The target is a bacterial protein containing a DUF1569 domain. The site considered here spans two helical segments and an adjoining loop, where acidic side chains are interspersed with arginines and prolines.

Target sequence: MPSLFDPKTRDAILDRIARLAPDCKPLWGRFTAPEMVCHVSCDLRQGLGELETAPPSGPLSHAPLNWLAIHVIPWPKGKGRSPPEFLATRPTTWEADVSRLRELIDRFADREPAAPWPPSRVFGRISGRSWGVMLHKHLDHHLRQFRV

Starting nanobody (VHH) sequence: EVQLVESGGGLVQPGGSLRLSCAASGFTLRHYRMSWVRQAPGKGLEWVATIRASTGYTYYVDSVKGRFTISRDNAKKSLYLQMNSLRAEDTAVYYCARTKIGIGGGGETIVIKHRGQGTLVTVSS

Computed backbone of the complex, before any changes:
Amino acid sequence: MPSLFDPKTRDAILDRIARLAPDCKPLWGRFTAPEMVCHVSCDLRQGLGELETAPPSGPLSHAPLNWLAIHVIPWPKGKGRSPPEFLATRPTTWEADVSRLRELIDRFADREPAAPWPPSRVFGRISGRSWGVMLHKHLDHHLRQFRV
Amino acid sequence: EVQLVESGGGLVQPGGSLRLSCAASGFTLRHYRMSWVRQAPGKGLEWVATIRASTGYTYYVDSVKGRFTISRDNAKKSLYLQMNSLRAEDTAVYYCARTKIGIGGGGETIVIKHRGQGTLVTVSS
Repeated sequence: MPSLFDPKTRDAILDRIARLAPDCKPLWGRFTAPEMVCHVSCDLRQGLGELETAPPSGPLSHAPLNWLAIHVIPWPKGKGRSPPEFLATRPTTWEADVSRLRELIDRFADREPAAPWPPSRVFGRISGRSWGVMLHKHLDHHLRQFRV
Repeated sequence: EVQLVESGGGLVQPGGSLRLSCAASGFTLRHYRMSWVRQAPGKGLEWVATIRASTGYTYYVDSVKGRFTISRDNAKKSLYLQMNSLRAEDTAVYYCARTKIGIGGGGETIVIKHRGQGTLVTVSS
């Protein structure tokens, strides 16, 4: 499974972000492109310990379903609900929001995978390795949502 | 095999300038966070500057801000440290390094994954 810790995988994600336009319409769901950028940034901020969330809850927050959802099962389009913490950050300017997303991806990649990691609001306690796979999967899902 | 080879050190008077180079081989330079660290005589290692992999953002220890510039040339597989307005306290062996961020008891720590043998910079009248 691709991981955001892998440099080639990360380069591909960053190239796709560079092609994203602020007025691009989603293929599914109700996000605007600026809202999507803020949404994925929240998940990165949580992995970096920079976003306060409620304790993990829901069916995907425990093994083995969390591991299967991250490493095995494709994510369905337009089905799932974002935690409220991942929707609370509002767009500012396109340039600033995209610049922050790129910086968060860099800062994530700088972190040692064997170091301690916070729990995921959605997936509960997961390893740094699983964080890398999950964040790539989340970015890939939403970039596809916006045709990139 | 990962190799980092520093060069460009030497003797310089206070207020002078030097440019350090680091030849990198065995990996793609732009894929990794790269840092300069230094060790003054009788002291421990001190972090000096970092350039991030993807964004190329640069960060510096306060004592060198405005005087030192880290840069890289991915095509030449080289990392640089331009050192201006040198002071006696800049005297040290300078190392080029691939680094990660670890978490220690007091917060973030720098994890050196690879480094070179170093190049000596002496700032003296």

All structures and outcomes below are computed, and none rests on a measurement. Residues are numbered sequentially along each chain, not by an antibody scheme.

In the starting model, Arg30 and His31 of the binder's CDR1 meet target Asp11, while binder Arg33 and Arg52 form salt bridges with target Asp110. CDR2 lies along the target helix bearing Glu103 and Asp106, and CDR3 follows the target from Ala109 into the loop. Each variant is made from, and compared with, the best design so far, called the template.

## Variant 1: S54Y

Looking at S54Y, the predicted binding verdict is neutral. Binder Ser54, in CDR2, hydrogen bonds to target Asp106. Tyrosine gives up that contact and reaches the other target helix, resting against Arg10, Asp11 and Leu14 and hydrogen bonding to Asp11 and the Pro7 backbone. The gains and losses appear to cancel, and the starting design remains the template.

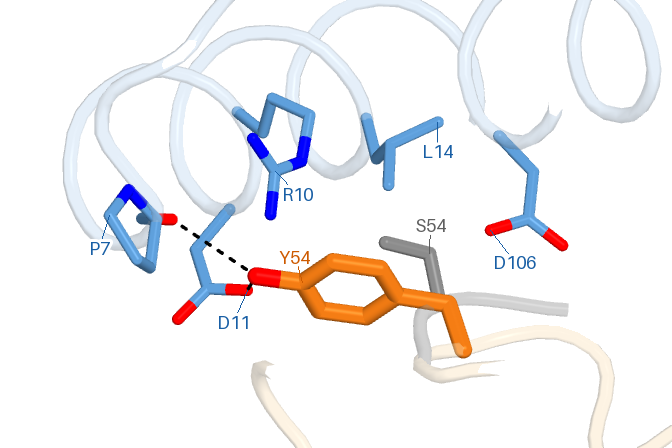
S54Y, with the old side chain in gray, the new one in orange, and target Pro7, Arg10, Asp11, Leu14 and Asp106 in blue. Dashes in these pictures mark polar contacts in a single prediction; the text goes by what most predictions agree on, which may be fewer bonds.

## Variant 2: R33K

When R33K is applied, binding is expected to weaken greatly. Binder Arg33, in CDR1, lies against target Asp110 and pairs with its charge, whereas the lysine variant cannot be placed reliably on the target. Lysine keeps the positive charge, so the position probably depends on the flat shape or hydrogen-bonding geometry of arginine's guanidinium group. Arg33 stays.

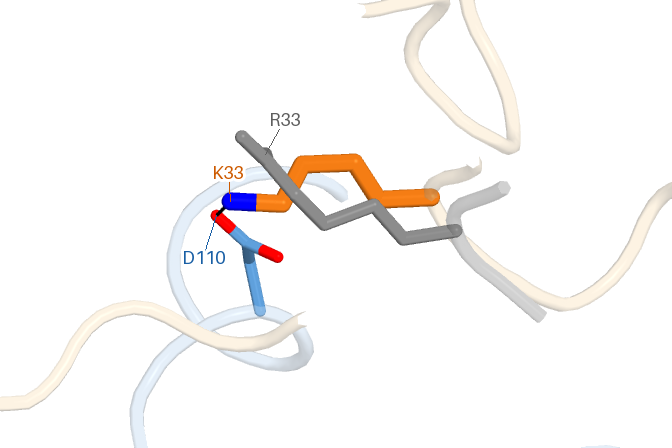
R33K beside target Asp110.

## Variant 3: H31S, R33A, S54Y

Under H31S, R33A and S54Y, modelled binding is far worse. In the template, binder His31 contacts target Pro7, Arg10 and Asp11, while binder Arg33 and Ser54 engage target Asp110 and Asp106, respectively. No dependable complex emerges for the variant. Removing the arginine is a plausible cause given variant 2, but the effects cannot be separated. None of the edits is kept.

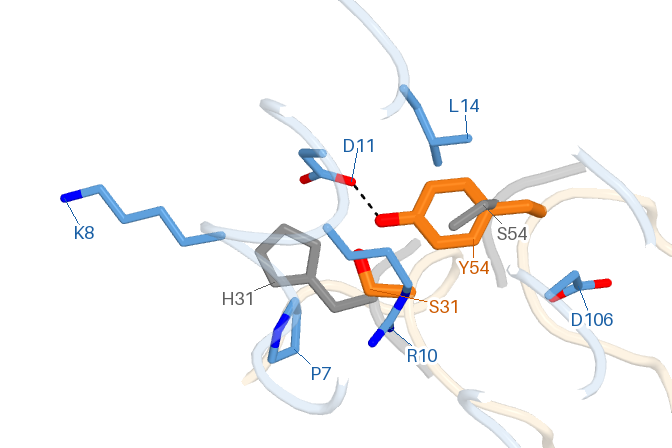
S54Y and H31S with target Pro7, Arg10, Asp11, Leu14 and Asp106.

## Variant 4: R30H, R33N, I103W

For R30H, R33N and I103W, the computed verdict is strongly unfavorable. The CDR1 edits replace the arginines that pair with target Asp11 and Asp110 by shorter, largely neutral side chains. In CDR3, tryptophan adds bulk where binder Ile103 sits against target Arg111 and Pro116. Lost charge or crowding could each contribute, but the variant's position is too uncertain to tell. The template is unchanged.

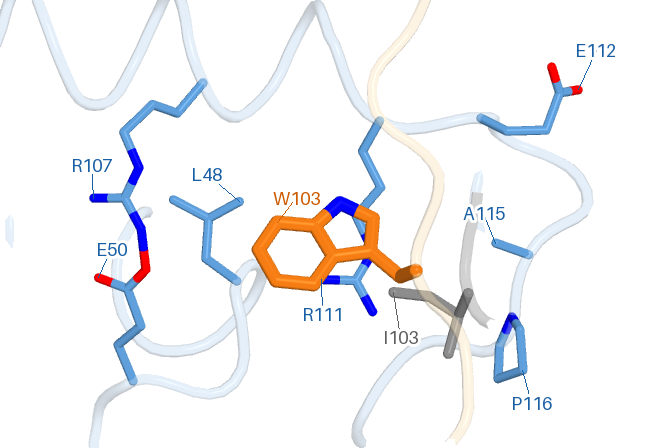
I103W laid onto the template's pose, near target Arg111, Glu112, Ala115 and Pro116.

## Variant 5: Y57K, I101E, I103T

With Y57K, I101E and I103T applied, binding is predicted to strengthen. In CDR2, Lys57 forms a salt bridge with target Glu103, which the tyrosine only rested against. In CDR3, Glu101 keeps the backbone-to-backbone hydrogen bonds with target Asp110 and Glu112 but loses isoleucine's packing against Asp110. Binder Thr103 merely grazes target Arg111, where isoleucine covered Arg111 and Pro116.

Nearby, binder Lys100 settles against target Arg111, and binder Val111 against target Glu112. More polar side chains may suit this charged surface, although this comparison singles out no edit. The variant becomes the template.

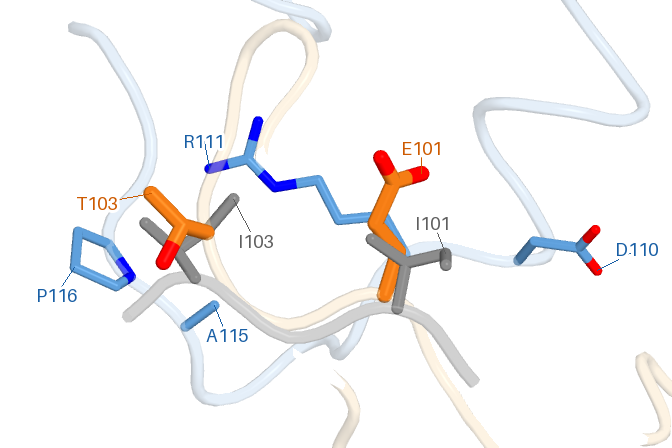
I101E and I103T with target Asp110, Arg111, Ala115 and Pro116.

## Variant 6: R52Y, A53R, T55N

Under R52Y, A53R and T55N, predicted binding is much worse. In the template's CDR2, Arg52 lies across target Asp106 and Arg107 and pairs with Asp110, Ala53 lightly touches both aspartates, and Thr55 hydrogen bonds to Asp106. The variant has no well-defined placement. It removes a salt-bridging residue and may crowd position 53, but either explanation is an inference. The edits are dropped.

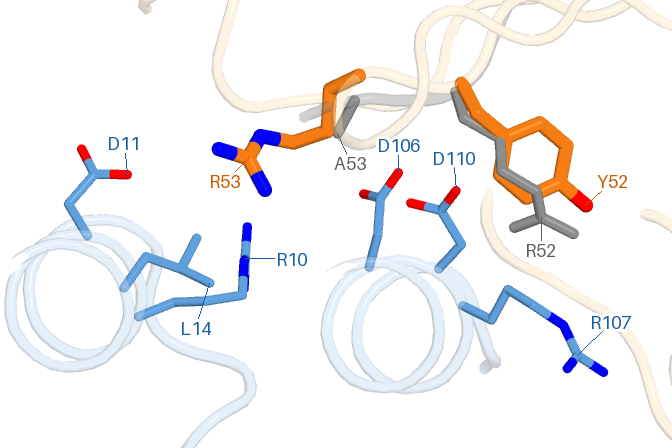
R52Y and A53R laid onto the template's pose, near target Arg10, Asp106, Arg107 and Asp110.

## Variant 7: R30K, R33Y

Looking at R30K with R33Y, the predicted verdict is sharply unfavorable. Binder Arg30 forms a salt bridge with target Asp11, and in this template binder Arg33 rests on target Asp110 without one. The variant yields no trustworthy binding geometry. Lysine could in principle preserve the pairing with Asp11, so suspicion falls on the tyrosine, though neither edit is isolated. Both arginines are retained.

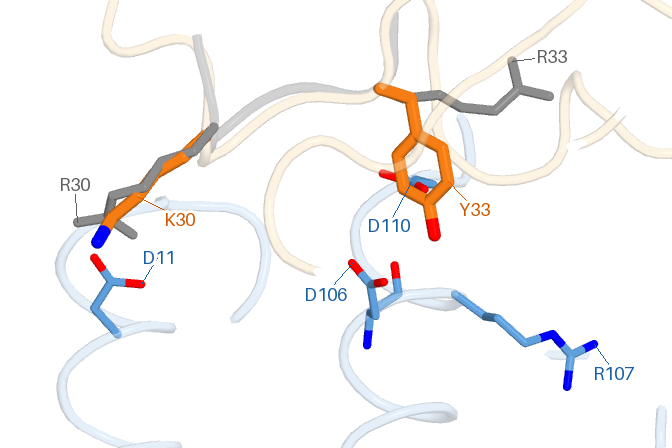
R33Y and R30K laid onto the template's pose, with target Asp11, Asp106, Arg107 and Asp110.

## Variant 8: Y32L, R33H, V111I

When Y32L, R33H and V111I are applied, modelled binding weakens greatly. In the template, binder Tyr32 brushes target Pro7, and binder Arg33 and Val111 lie against target Asp110 and Glu112, respectively. The new contacts cannot be assigned with confidence. The result fits a need for arginine at position 33 without clearing the other edits, and the template stands.

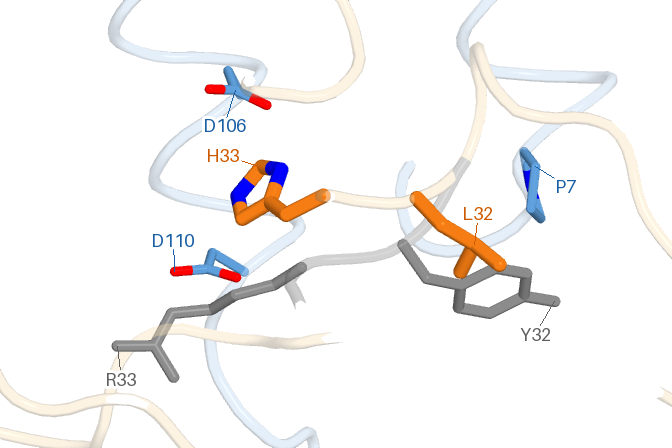
R33H and Y32L near target Pro7, Asp106 and Asp110.

## Variant 9: T55L

Under T55L, predicted binding is essentially unaffected. Binder Thr55 both hydrogen bonds to and rests against target Asp106. Leucine loses the hydrogen bonding but spreads over target Arg102, Glu103 and Asp106, while binder Ser54 loses its packing against Asp106. Broader surface contact seems to offset the polar loss without improving on it, so Thr55 stays.

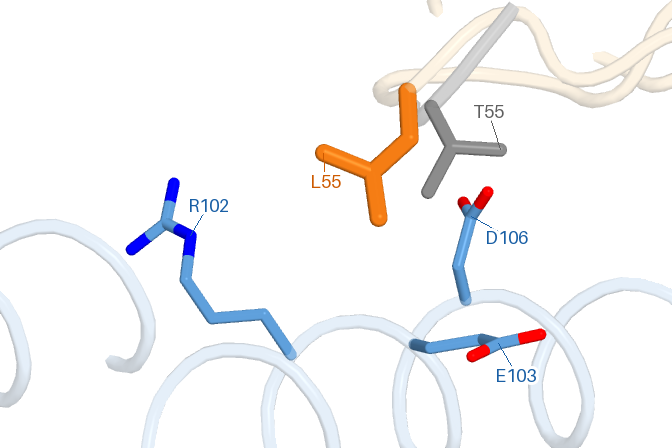
T55L with target Arg102, Glu103 and Asp106.

## Variant 10: R30D, R52Q

For R30D with R52Q, the computed binding verdict is unfavorable. Binder Asp30 makes no lasting contact where arginine paired with target Asp11. Binder Gln52 only skims target Glu103, Asp106, Arg107 and Asp110, and the salt bridge to Asp110 is gone. These losses apparently outweigh both the removal of a like charge near target Arg107 and a hydrogen bond gained between binder Ser54 and target Asp106. Neither edit is kept.

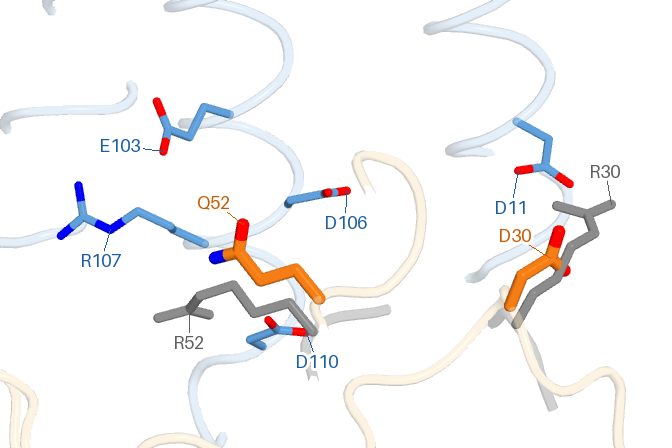
R52Q and R30D with target Asp11, Glu103, Asp106, Arg107 and Asp110.

## Variant 11: A53S

When A53S is applied, binding is expected to strengthen. Binder Ala53 makes only glancing contact with target Asp106 and Asp110, whereas serine hydrogen bonds to both. Its binder neighbor Ser54 also gains a hydrogen bond to Asp106. The aspartates lie about one helical turn apart, and a hydroxyl probably suits the space between them because it adds a polar partner with little bulk. A53S joins the template.

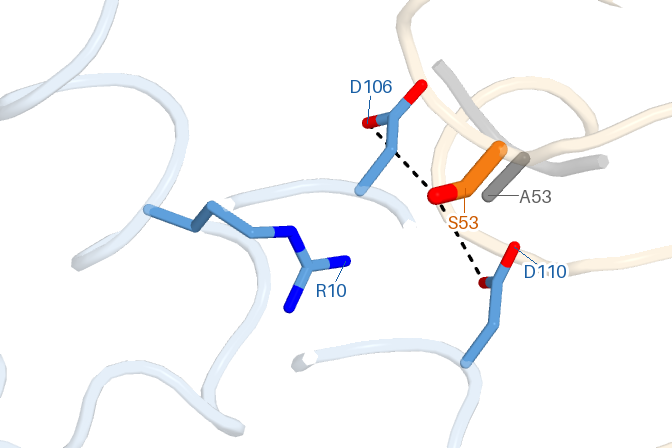
A53S with target Arg10, Asp106 and Asp110.

## Variant 12: K100R

Under K100R, computed binding is far worse. Binder Lys100, in CDR3, hydrogen bonds to the backbone of target Ala109 and runs along Asp110, Arg111 and Glu112. With arginine, no reliable arrangement of the complex is found. The charge is conserved, which suggests that the broader guanidinium group fits poorly where lysine's compact amine meets the backbone. Lys100 is retained.

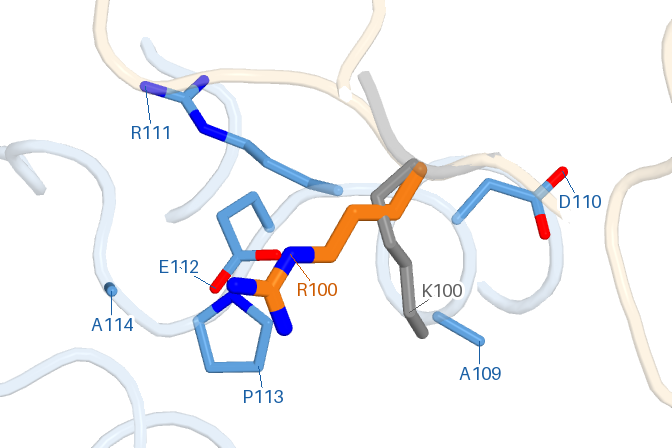
K100R laid onto the template's pose, near target Ala109, Asp110, Arg111 and Glu112.

## Variant 13: H31S

Looking at H31S, the predicted binding verdict is unfavorable. Serine preserves the packing against target Pro7 and the backbone hydrogen bond with Arg10, but loses histidine's hydrogen bond to Asp11, presumably because it is too short. Binder Val111 also loses its contact with target Glu112. The template keeps His31.

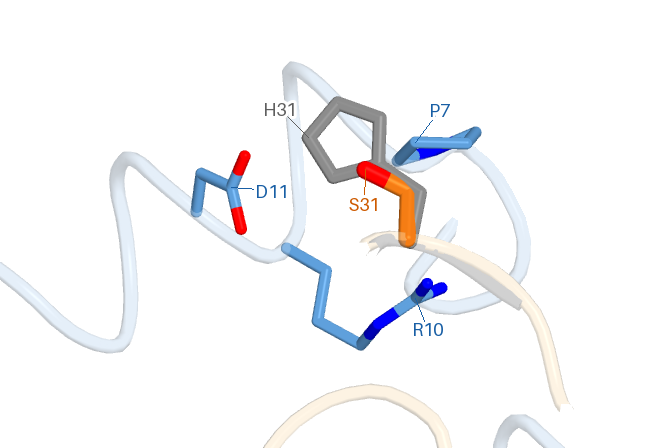
H31S with target Pro7, Arg10 and Asp11.

## Variant 14: E101I

When E101I restores the starting residue, binding is predicted to weaken. Either residue makes the same backbone hydrogen bonds with target Asp110 and Glu112, so the differences lie elsewhere. Binder Arg33 and Arg52 gain salt bridges to target Asp110 and Asp106, respectively, and binder Tyr32 settles against target Pro7. Meanwhile, binder Ser53 and Ser54 lose hydrogen bonds to Asp110 and Asp106, and binder Lys100 loses its packing against target Arg111.

These mixed changes do not clearly explain the outcome. The comparison does isolate a preference for Glu101 in this template, and it stays.

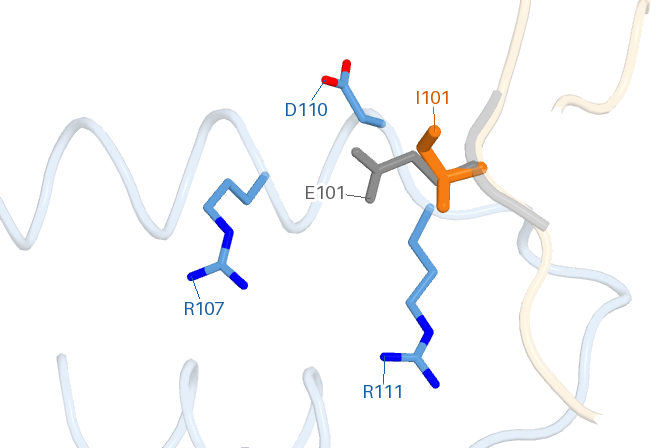
E101I near target Arg107, Asp110 and Arg111.

## Variant 15: S54Y, V111I

Under S54Y and V111I, modelled binding is better. Binder Tyr54 keeps a backbone hydrogen bond to target Asp106 and trades serine's side-chain bond for packing against target Leu14, a nonpolar partner suited to an aromatic ring. Binder Ile111 lies against target Glu112, as valine did. S54Y alone is neutral in the starting design, so the gain could come from V111I, from the tyrosine's altered surroundings, or from both. Both edits enter the template.

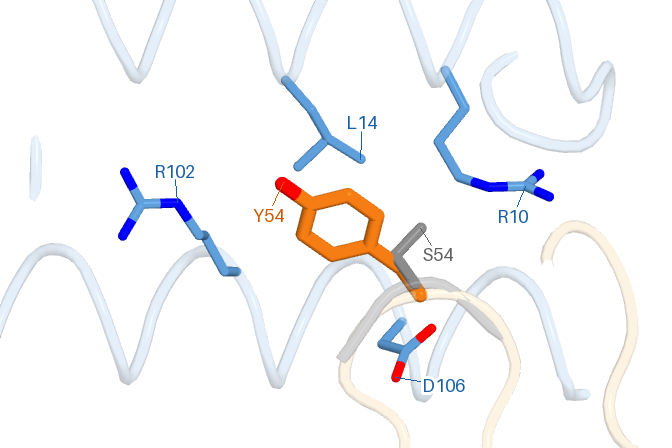
S54Y with target Arg10, Leu14, Arg102 and Asp106.

## Variant 16: H31Q, S53R, Y54H

For H31Q, S53R and Y54H, the predicted verdict is strongly unfavorable. The edits replace the binder histidine that bonds to target Asp11, the serine that links target Asp106 and Asp110, and the tyrosine that covers target Leu14. The variant's placement is unresolved. Arginine at position 53 also appears in variant 6 and may be too large, but it is never tested alone. The edits are not adopted.

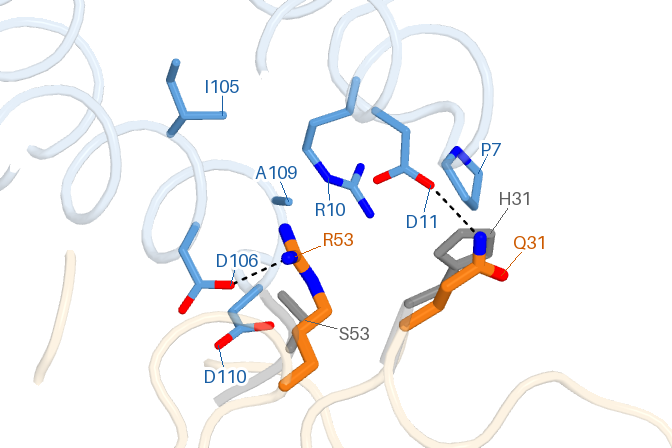
S53R and H31Q with target Pro7, Arg10, Asp11, Asp106 and Asp110.

## The resulting design

The best design is variant 15, which carries A53S, S54Y, Y57K, I101E, I103T and V111I. Its predicted binding is far better than that of the starting design, and its interface is modelled with moderate confidence. In this model, binder Thr103 rests against target Arg111, Ala115 and Pro116, while the earlier salt bridge from binder Lys57 is not seen.

Final sequence: EVQLVESGGGLVQPGGSLRLSCAASGFTLRHYRMSWVRQAPGKGLEWVATIRSYTGKTYYVDSVKGRFTISRDNAKKSLYLQMNSLRAEDTAVYYCARTKEGTGGGGETIIIKHRGQGTLVTVSS

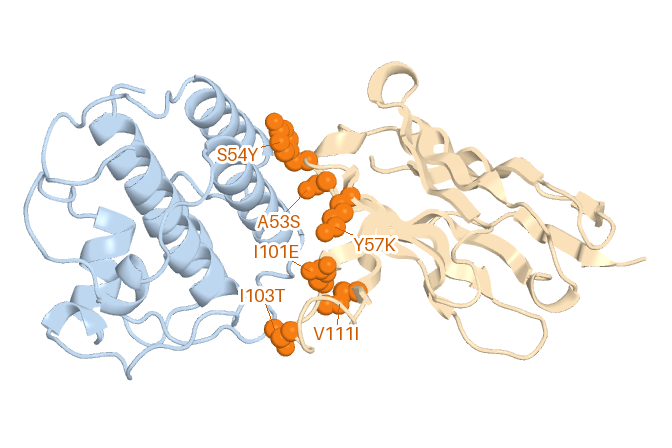
The whole final complex, with the target in pale blue, the binder in pale orange, and side chains that differ from the start as orange spheres.

## What the target wants from a binder

The predictions favor a binder that meets target Asp11, Asp106 and Asp110 with positive charges and hydrogen-bond donors. Binder Arg30 and His31 serve Asp11, Arg33 and Arg52 engage Asp110, and a small hydroxyl at position 53 links Asp106 with Asp110. Binder positions 54 and 55 are more permissive, accepting serine or tyrosine and threonine or leucine, respectively, with Tyr54 favored alongside Ile111. In CDR3, the models prefer lysine at 100 and glutamate over isoleucine at 101, whose backbone pairs with the target's, while binder Lys113 forms a salt bridge with target Glu112.

The predictions argue against replacing binder Arg33, since every variant lacking it fares far worse, although only R33K tests this alone. They also disfavor shortening His31 to serine, removing the positive charges at 30 and 52 together and, less certainly, adding bulk at 53. Conserving charge is not enough at binder positions 33 and 100, where exchanging arginine and lysine carries a large predicted cost.